Scientist: The target is a Maf family protein from Pseudomonadota, possibly a single domain of it: MSKEKLVLASKSAARRAMLENAGVAFEVRVAGVDEDAIKARSRDLDAAALAVRLAEAKALAVSRDDEAAWVLGSDQTLAFDGGLISKAKTLEAARGRLKSMRGKTHHLHSGAALAVKGQVVWSGVDTVQMRMRDFSEAFL

The starting binder is a nanobody: QVQLQESGGGLVQAGGSLRLSCVASGRSISDYLMVWFRQAPGKERKFVAAIHRGITYYAESVKGRFTISRDNAKNTVHLQMNSLKPEDTAVYYCHSLDLRTFEFYWGKGTQVTVSS

Computed backbone of the complex, before any changes:
């Protein structure tokens, strides 16, 4: 018998759909996480490890305020040409970024973490290779 | 649908060791996240250790002293507790979680008492 509450600490439409398709009951709650500060403190991490670190931070931020919840955090990072790619902030920048990536291989790292009572109890990452078509649907 | 039964608790002197076991029945737990929690009298239940596919996680207070492991053939998870301290005194609970369905199961707990 499960009385545990699952909270998704992510705005990700893909993660929500995955849980919904699996028939999982959950709530969405997103706490403020200073992602830029985490990235600044984590410059020695590759893109996959950074995705995990960000997912952990999101899970912990919610878990600290809700003792009864199991909190699933998630985040994604994109690696291109050996470097981390930031999410585009304008439509024009997004189009320019997509044009430069056309026909080239990228790596999408999907980090996830589970926290309970303010403690990370599991984390993981899944990495996929993407070409331009797949990338525009998954990232934007 | 999964039942968890803990064993191996007892009374032990500080500095001693105990090995807890959590046997699962009903389904294979080979791909589940398995977690030990503990609850001291009058306190909140706290995380101790977790294992998923051979990857382990520990609370800071037990790192280096406790080791979680799993025996998939026997559908069992173990917690080896070394260098026990009085603050390790608690009821220890086994918990399982299917990461695909987020179905949660709890054992009934086993008492560990560490005397000075």
């Amino acid at each position: 018998m499960s009385k545990e509450k699952l909270v998704l600490a992510s705005k990700s439409a893909a993660r929500r759909a995955m849980l919904e398709n699996a028939g999982v009951a959950f709530e969405v709650r997103v706490a403020g996480v200073d992602e830029d500060a985490i990235k600044a403190r984590s410059r020695d991490l590759d893109a996959a490890a950074l995705a995990v670190r960000l997912a952990e931070a999101k899970a912990l931020a919610v878990s600290r305020d809700d003792e009864a919840a199991w909190v699933l955090g998630s985040d994604q990072t994109l690696a291109f040409d050996g470097g981390l790619i930031s999410k585009a902030k304008t439509l024009e920048a997004a189009r320019g970024r997509l044009k430069s990536m056309r026909g080239k291989t990228h790596h999408l790292h999907s980090g996830a973490a589970l926290a309970v009572k303010g403690q990370v109890v599991w984390s993981g990452v899944d990495t996929v290779q993407m070409r331009m078509r797949d990338f525009s649907e998954a990232f934007l | 649908q999964v039942q968890l039964q803990e064993s191996g608790g007892g009374l032990v002197q500080a500095g001693g060791s105990l090995r807890l076991s959590c046997v699962a029945s009903g389904r294979s737990i080979s791909d589940y996240l398995m977690v030990w929690f503990r609850q001291a009298p009058g306190k909140e239940r706290k995380f101790v250790a977790a294992i998923h596919r051979g990857i382990t996680y520990y609370a800071e207070s037990v790192k280096g002293r406790f080791t979680i492991s799993r025996d998939n053939a026997k559908n069992t998870v173990h917690l080896q507790m070394n260098s026990l301290k009085p603050e390790d005194t608690a009821v220890y609970y086994c918990h399982s979680l299917d990461l695909r369905t987020f179905e949660f199961y709890w054992g009934k707990g086993t008492q560990v008492t560490v005397s000075s």

Where does it sit?

Colleague: Mostly on the target's strands, over W70, V116 and the stretch from Q119 to S123. Its CDR3 also reaches a hydrophobic patch around target L6, L19 and V24. Numbering is sequential along each chain, with no antibody scheme. All structures and binding effects here are a prediction model's informed guesses, not measurements.

Scientist: Call the best design so far the template. Binder F104, in CDR3, rests against target E4 and W70. Were the binder to carry F104H, how would it fare?

Colleague: Likely far worse than the template. The prediction cannot place it reliably on the target. Histidine is smaller and more polar, and in this sequence context it may pack less well against W70.

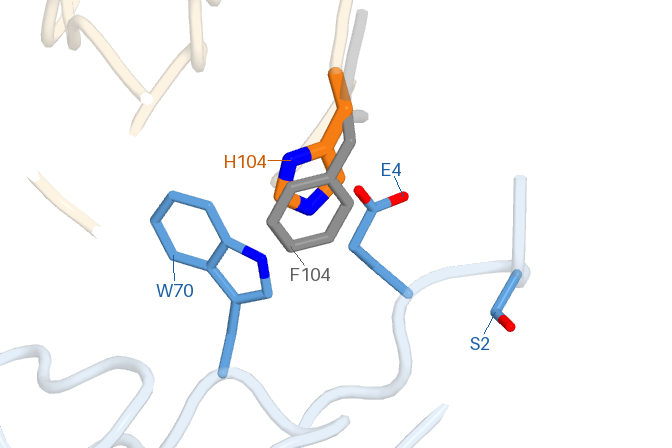
F104H beside target S2, E4 and W70, with the old side chain gray, the new one orange and target residues blue. Dashes in these pictures mark polar contacts in a single prediction; some don't hold up in repeat predictions, and the text doesn't count them.

Scientist: Does F104Y, at the same contact with target E4 and W70, gain or lose affinity?

Colleague: It is predicted to lose a great deal, again with no dependable pose. Tyrosine adds only a hydroxyl, so that polar tip may be hard to accommodate. F104 stays.

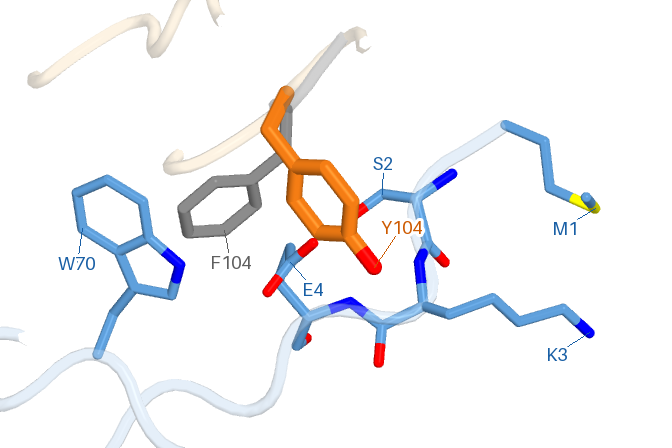
F104Y laid onto the template's pose, with target M1, S2, K3, E4 and W70.

Scientist: Binder T101, also in CDR3, just grazes target V24. Is T101V an upgrade?

Colleague: No, more of a predicted sidegrade. Valine brushes target A22 and V24, and binder F102 picks up target L72. Position 101 seems too peripheral for trading a hydroxyl for a methyl to matter, and the template is unchanged.

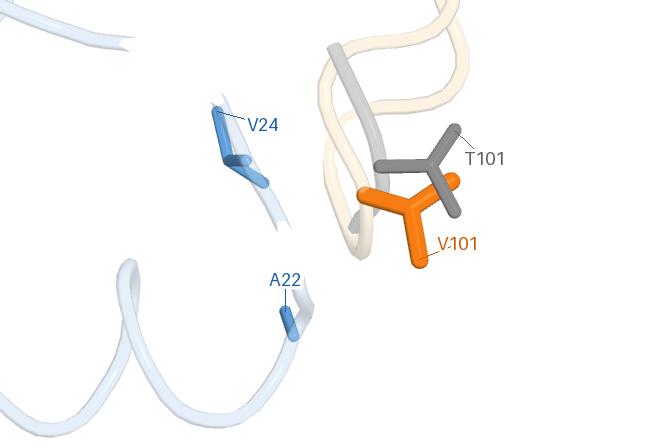
T101V with target A22 and V24.

Scientist: Binder L97, in CDR3, leans on target W70. Assuming L97E were built, would it beat the template?

Colleague: Probably not; it is predicted to fall far short, with no settled position on the target. Burying a carboxylate against tryptophan would strip away its water without supplying a countercharge, which may be the cost.

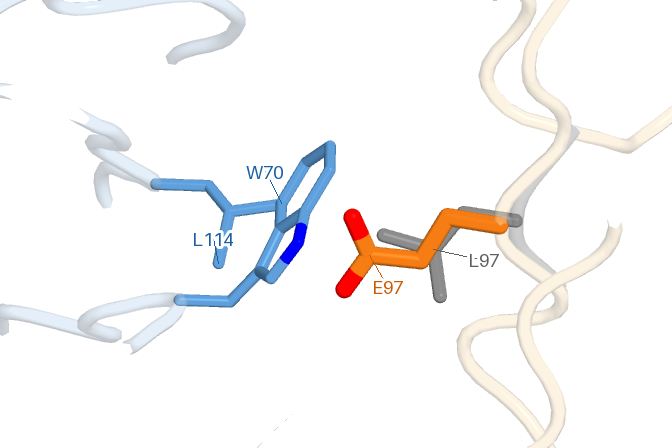
L97E laid onto the template's pose, with target W70 and L114.

Scientist: Consider Y57N/L99I/F104H. Binder Y57, in CDR2, lies against target V121 and W122 and hydrogen-bonds to the S123 backbone. In CDR3, L99 meets target W122, and F104 meets E4 and W70. Is this an improvement or a regression?

Colleague: A predicted improvement, and it becomes the template. N57 touches target V121 and hydrogen-bonds to its backbone, I99 and H104 keep their predecessors' partners, and binder A50 now reaches V121. The shorter residue at 57 may let CDR2 settle closer, but no single mutation can take the credit. F104H does badly alone, so its effect appears to depend on its company.

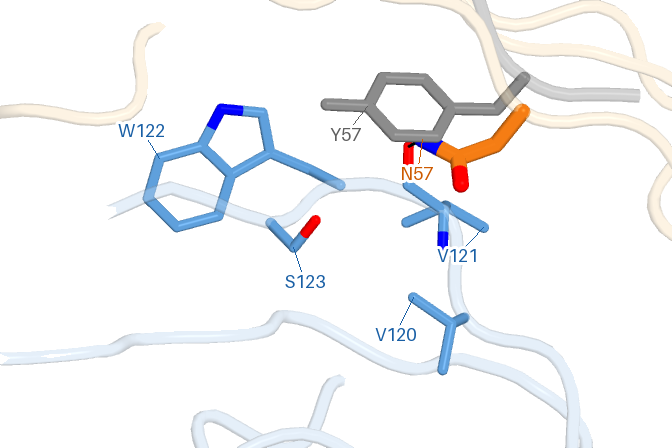
Y57N with target V120, V121, W122 and S123.

Scientist: In this template, binder L97 still contacts target W70. How would L97E fare here?

Colleague: Likely far worse, and again no trustworthy complex emerges. The same result in both backgrounds strengthens the inference that a negative charge does not suit this spot.

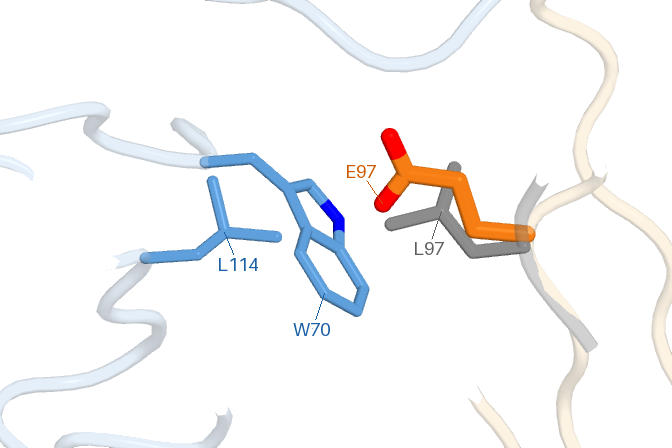
L97E laid onto the updated template's pose, with target W70 and L114.

Scientist: Does L97F, which swaps that leucine on target W70 for an aromatic ring, gain or lose affinity?

Colleague: It loses predicted affinity, so L97 stays. Phenylalanine keeps W70 and adds target L114, so the contacts alone do not explain the loss. The larger, stiffer side chain may crowd the interface.

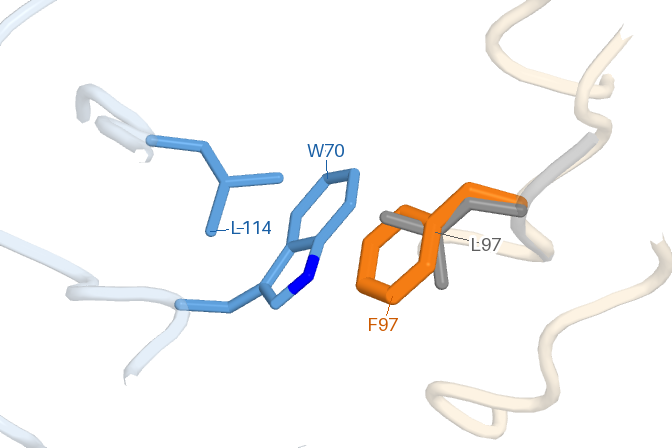
L97F with target W70 and L114.

Scientist: Binder I99 sits against target W122. Is I99G an upgrade?

Colleague: No, a steep predicted downgrade, with the binder's placement left uncertain. Glycine removes the side chain that covers the tryptophan and makes the loop more flexible. Either could contribute.

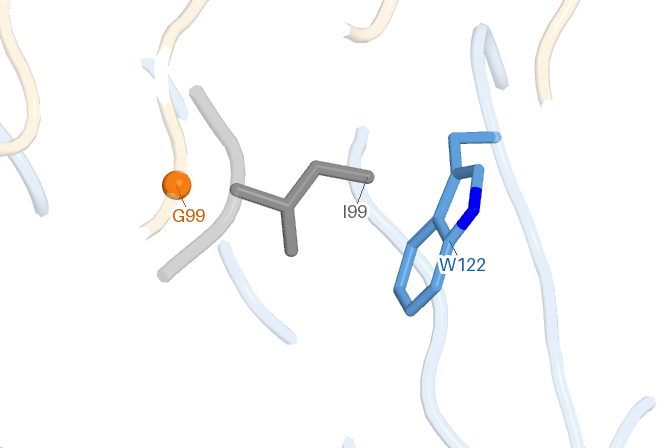
I99G laid onto the template's pose, with target W122.

Scientist: Take L33A/N57F/F102L. Binder L33, in CDR1, touches target W122; N57 contacts target V121 and bonds to its backbone; F102 nestles among target L6, L19, V24 and L114. Would this design beat the template?

Colleague: Probably not; it is expected to fall far short, and it finds no convincing pose. It shrinks the hydrophobic side chains at 33 and 102 and removes the hydrogen-bonding amide at 57. Those possible costs cannot be separated here.

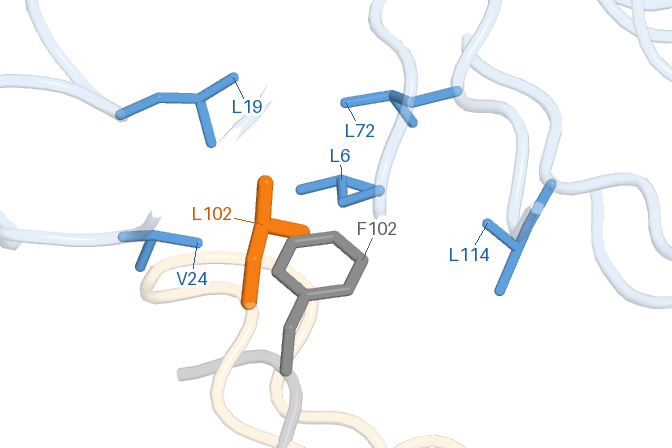
F102L with target L6, L19, V24, L72 and L114.

Scientist: N57K/H95I/F102W changes those same contacts at 57 and 102, along with binder H95, which meets target W70 from the base of CDR3. Improvement or regression?

Colleague: A large predicted regression, without a reliable binding arrangement. Tryptophan may be too bulky for the hydrophobic patch, or isoleucine may replace the histidine ring poorly. Lysine could contribute too. The template stands.

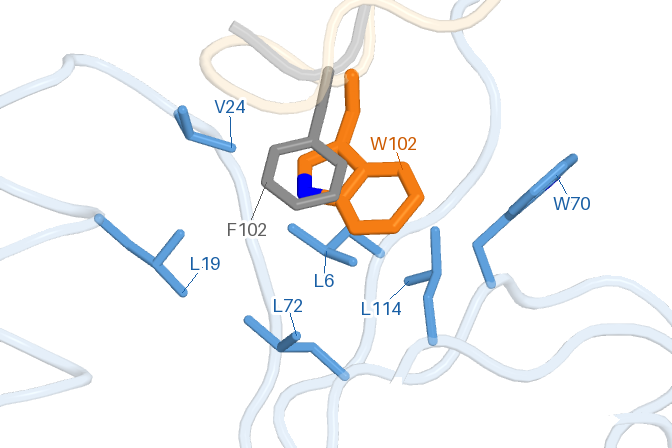
F102W laid onto the template's pose, with target L6, L19, V24, W70, L72 and L114.

Scientist: Binder N57 still touches target V121 and bonds to its backbone. Were the binder to carry N57R alone, how would it fare?

Colleague: Likely better, and this is the new template. Arginine forms a salt bridge with target E56, lies along V120 and V121, and hydrogen-bonds to S123. Binder E44 also gains a salt bridge with target K117. Arginine plausibly suits this site because its long stem can cover the valines while its charged tip reaches the helix bearing E56.

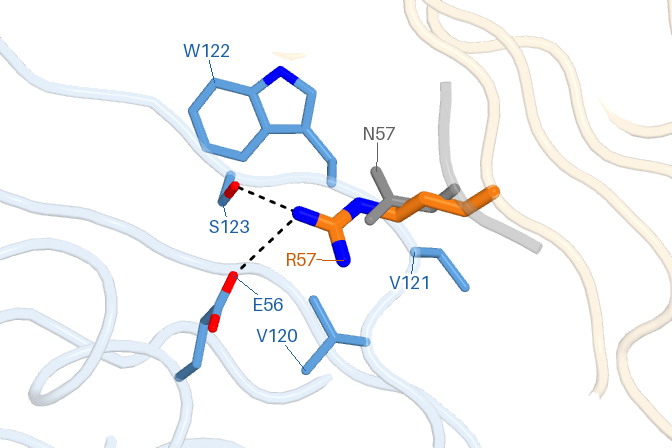
N57R with target E56, V120, V121, W122 and S123.

Scientist: Return to binder L97, against target W70. Does L97V gain or lose affinity?

Colleague: It gains predicted affinity and is carried forward. Valine keeps the W70 contact, and new ones appear at the target's N-terminus: binder E103 and Y105 touch M1, and binder H104 makes a backbone-to-backbone hydrogen bond with S2. A smaller, still nonpolar residue may let CDR3 seat more closely. That would fit the losses with bulky phenylalanine and charged glutamate.

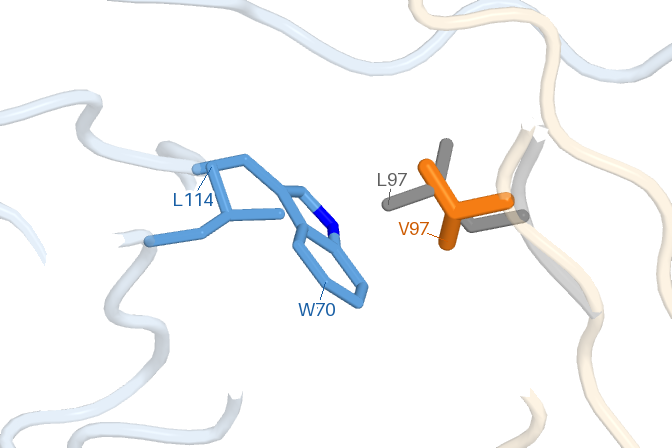
L97V with target W70 and L114.

Scientist: Binder A50, in CDR2, touches target V121; R57 engages target E56, V120, V121 and S123; F102 lies among target L6, L19, V24, L72 and L114. Is A50H/R57Y/F102P an upgrade?

Colleague: No, a severe predicted downgrade, with no well-defined complex. Histidine may crowd V121, tyrosine cannot make the salt bridge, and proline removes the aromatic ring while constraining the loop. Any of these could be responsible.

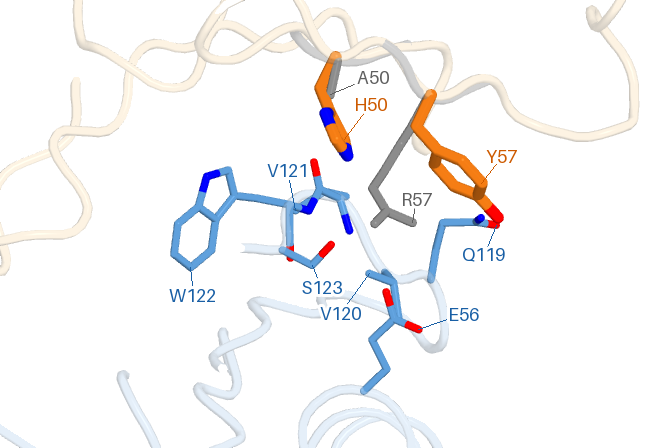
R57Y and A50H laid onto the template's pose, with target E56 and Q119 through S123.

Scientist: Assuming F102S were built, changing only the binder residue in that hydrophobic patch, would it beat the template?

Colleague: Probably not; it is modelled as far weaker and cannot be positioned with confidence. Small, polar serine is a poor partner for leucines and valine. As a lone mutation, it gives more direct evidence that F102 acts as an anchor.

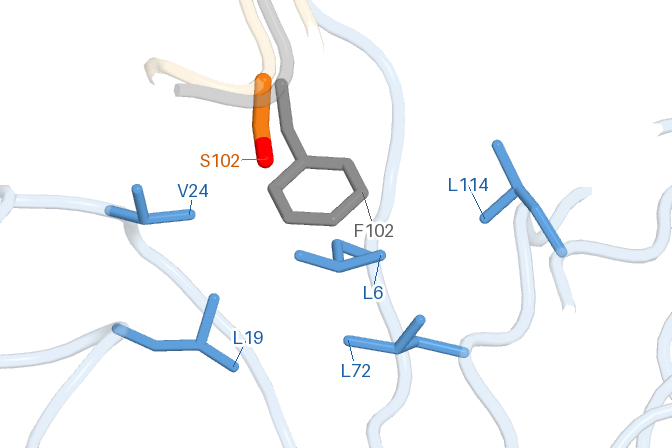
F102S laid onto the template's pose, with target L6, L19, V24, L72 and L114.

Scientist: Consider T101V/E103R/H104K in CDR3. Binder T101 skims target V24, E103 touches target M1, and H104 rests on target E4 and W70 while bonding to the S2 backbone. Improvement or regression?

Colleague: A large predicted regression. V101 contacts target A22, but R103 has no steady partner and K104 only grazes E4 and W70. Binder F102 gains target W70 but loses L19 and L72, and binder Y105 loses M1. Since T101V is neutral in the starting design, suspicion falls on the positive residues, which may shift the loop, though neither is isolated.

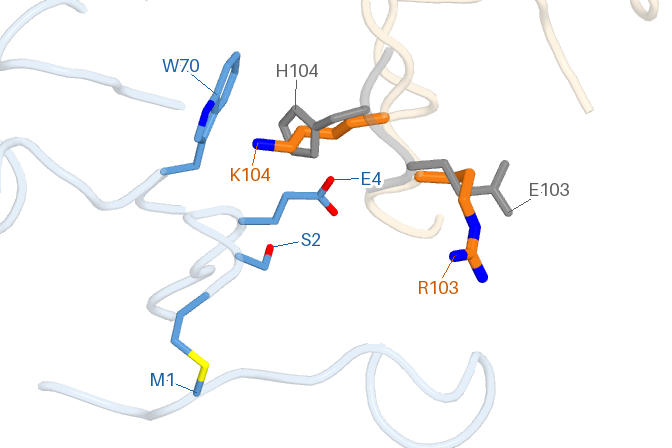
H104K and E103R with target M1, S2, E4 and W70.

Scientist: Binder I99 meets target W122, F102 fills the hydrophobic patch, and Y105, also in CDR3, touches target M1. How would I99V/F102L/Y105R fare?

Colleague: Likely far worse, with no credible docking. Valine and leucine remain nonpolar but offer less surface, and arginine replaces a ring with a charge. Lost packing is a reasonable guess, although each mutation's share is unknown.

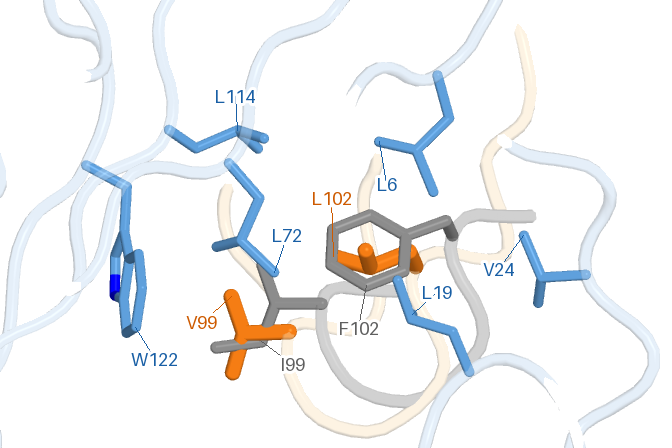
F102L and I99V with target L6, L19, V24, L72, L114 and W122.

Scientist: Binder L33 presses against target W122 from CDR1. Does L33Q gain or lose affinity?

Colleague: It is predicted to lose heavily, and its pose becomes unreliable. Glutamine is roughly leucine's size, so the likelier problem is a polar amide in a nonpolar contact.

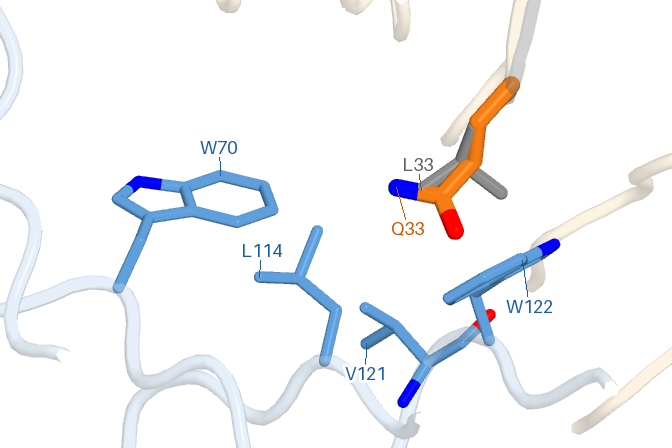
L33Q laid onto the template's pose, with target W70, L114, V121 and W122.

Scientist: Binder I99 also rests on target W122. Is I99Y an upgrade?

Colleague: No, a large predicted downgrade. Tyrosine still contacts W122, while binder W106 gains packing against target E4 and binder E103 loses target M1. Those modest changes hardly explain so large a drop. Taken with I99G, it suggests that this position prefers a medium-sized aliphatic side chain.

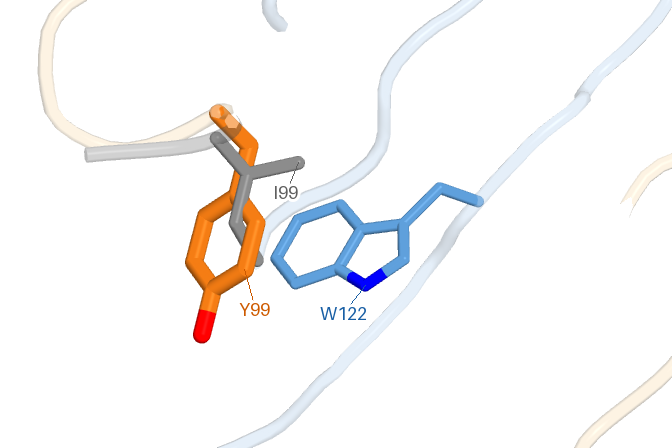
I99Y with target W122.

Scientist: Which design comes out best overall?

Colleague: The one carrying Y57R/L97V/L99I/F104H, reached through Y57N/L99I/F104H, then N57R, then L97V. It is predicted to bind far better than the start, with a confidently modelled interface. Its sequence is: QVQLQESGGGLVQAGGSLRLSCVASGRSISDYLMVWFRQAPGKERKFVAAIHRGITRYAESVKGRFTISRDNAKNTVHLQMNSLKPEDTAVYYCHSVDIRTFEHYWGKGTQVTVSS

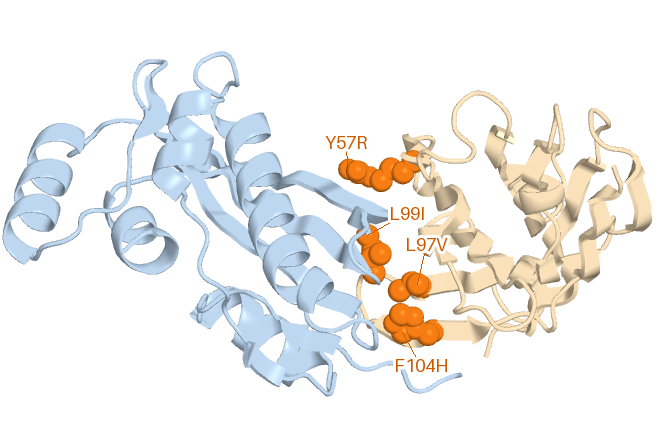
The final complex, with the target pale blue, the binder pale orange and the side chains of Y57R/L97V/L99I/F104H as orange spheres.

Scientist: So what does this target want from a binder?

Colleague: The predictions favor closely fitted nonpolar cover for its tryptophans. Target W122 is met by binder L33 and I99, both medium-sized aliphatics, with H52 adding a hydrogen bond. Target W70 does best with a small hydrophobe at binder 97, alongside F37, H95 and H104. The patch of target L6, L19, V24, L72 and L114 favors phenylalanine at 102. Every design replacing it does far worse, though only serine appears alone.

Around that core, they favor arginine at binder 57, which spans target V120 and V121 and pairs with E56, while binder F47 and A50 also cover V121. They also favor binder 103 to 106 lying along the target's N-terminus, with histidine at 104 acceptable only in a suitable background.

They argue against glutamate or an aromatic ring at 97, glycine or tyrosine at 99, polar replacements at 33 or 102 and, less certainly, positive charges at 103 and 104. An added contact is no guarantee of better predicted binding, since the side chain must also fit the space.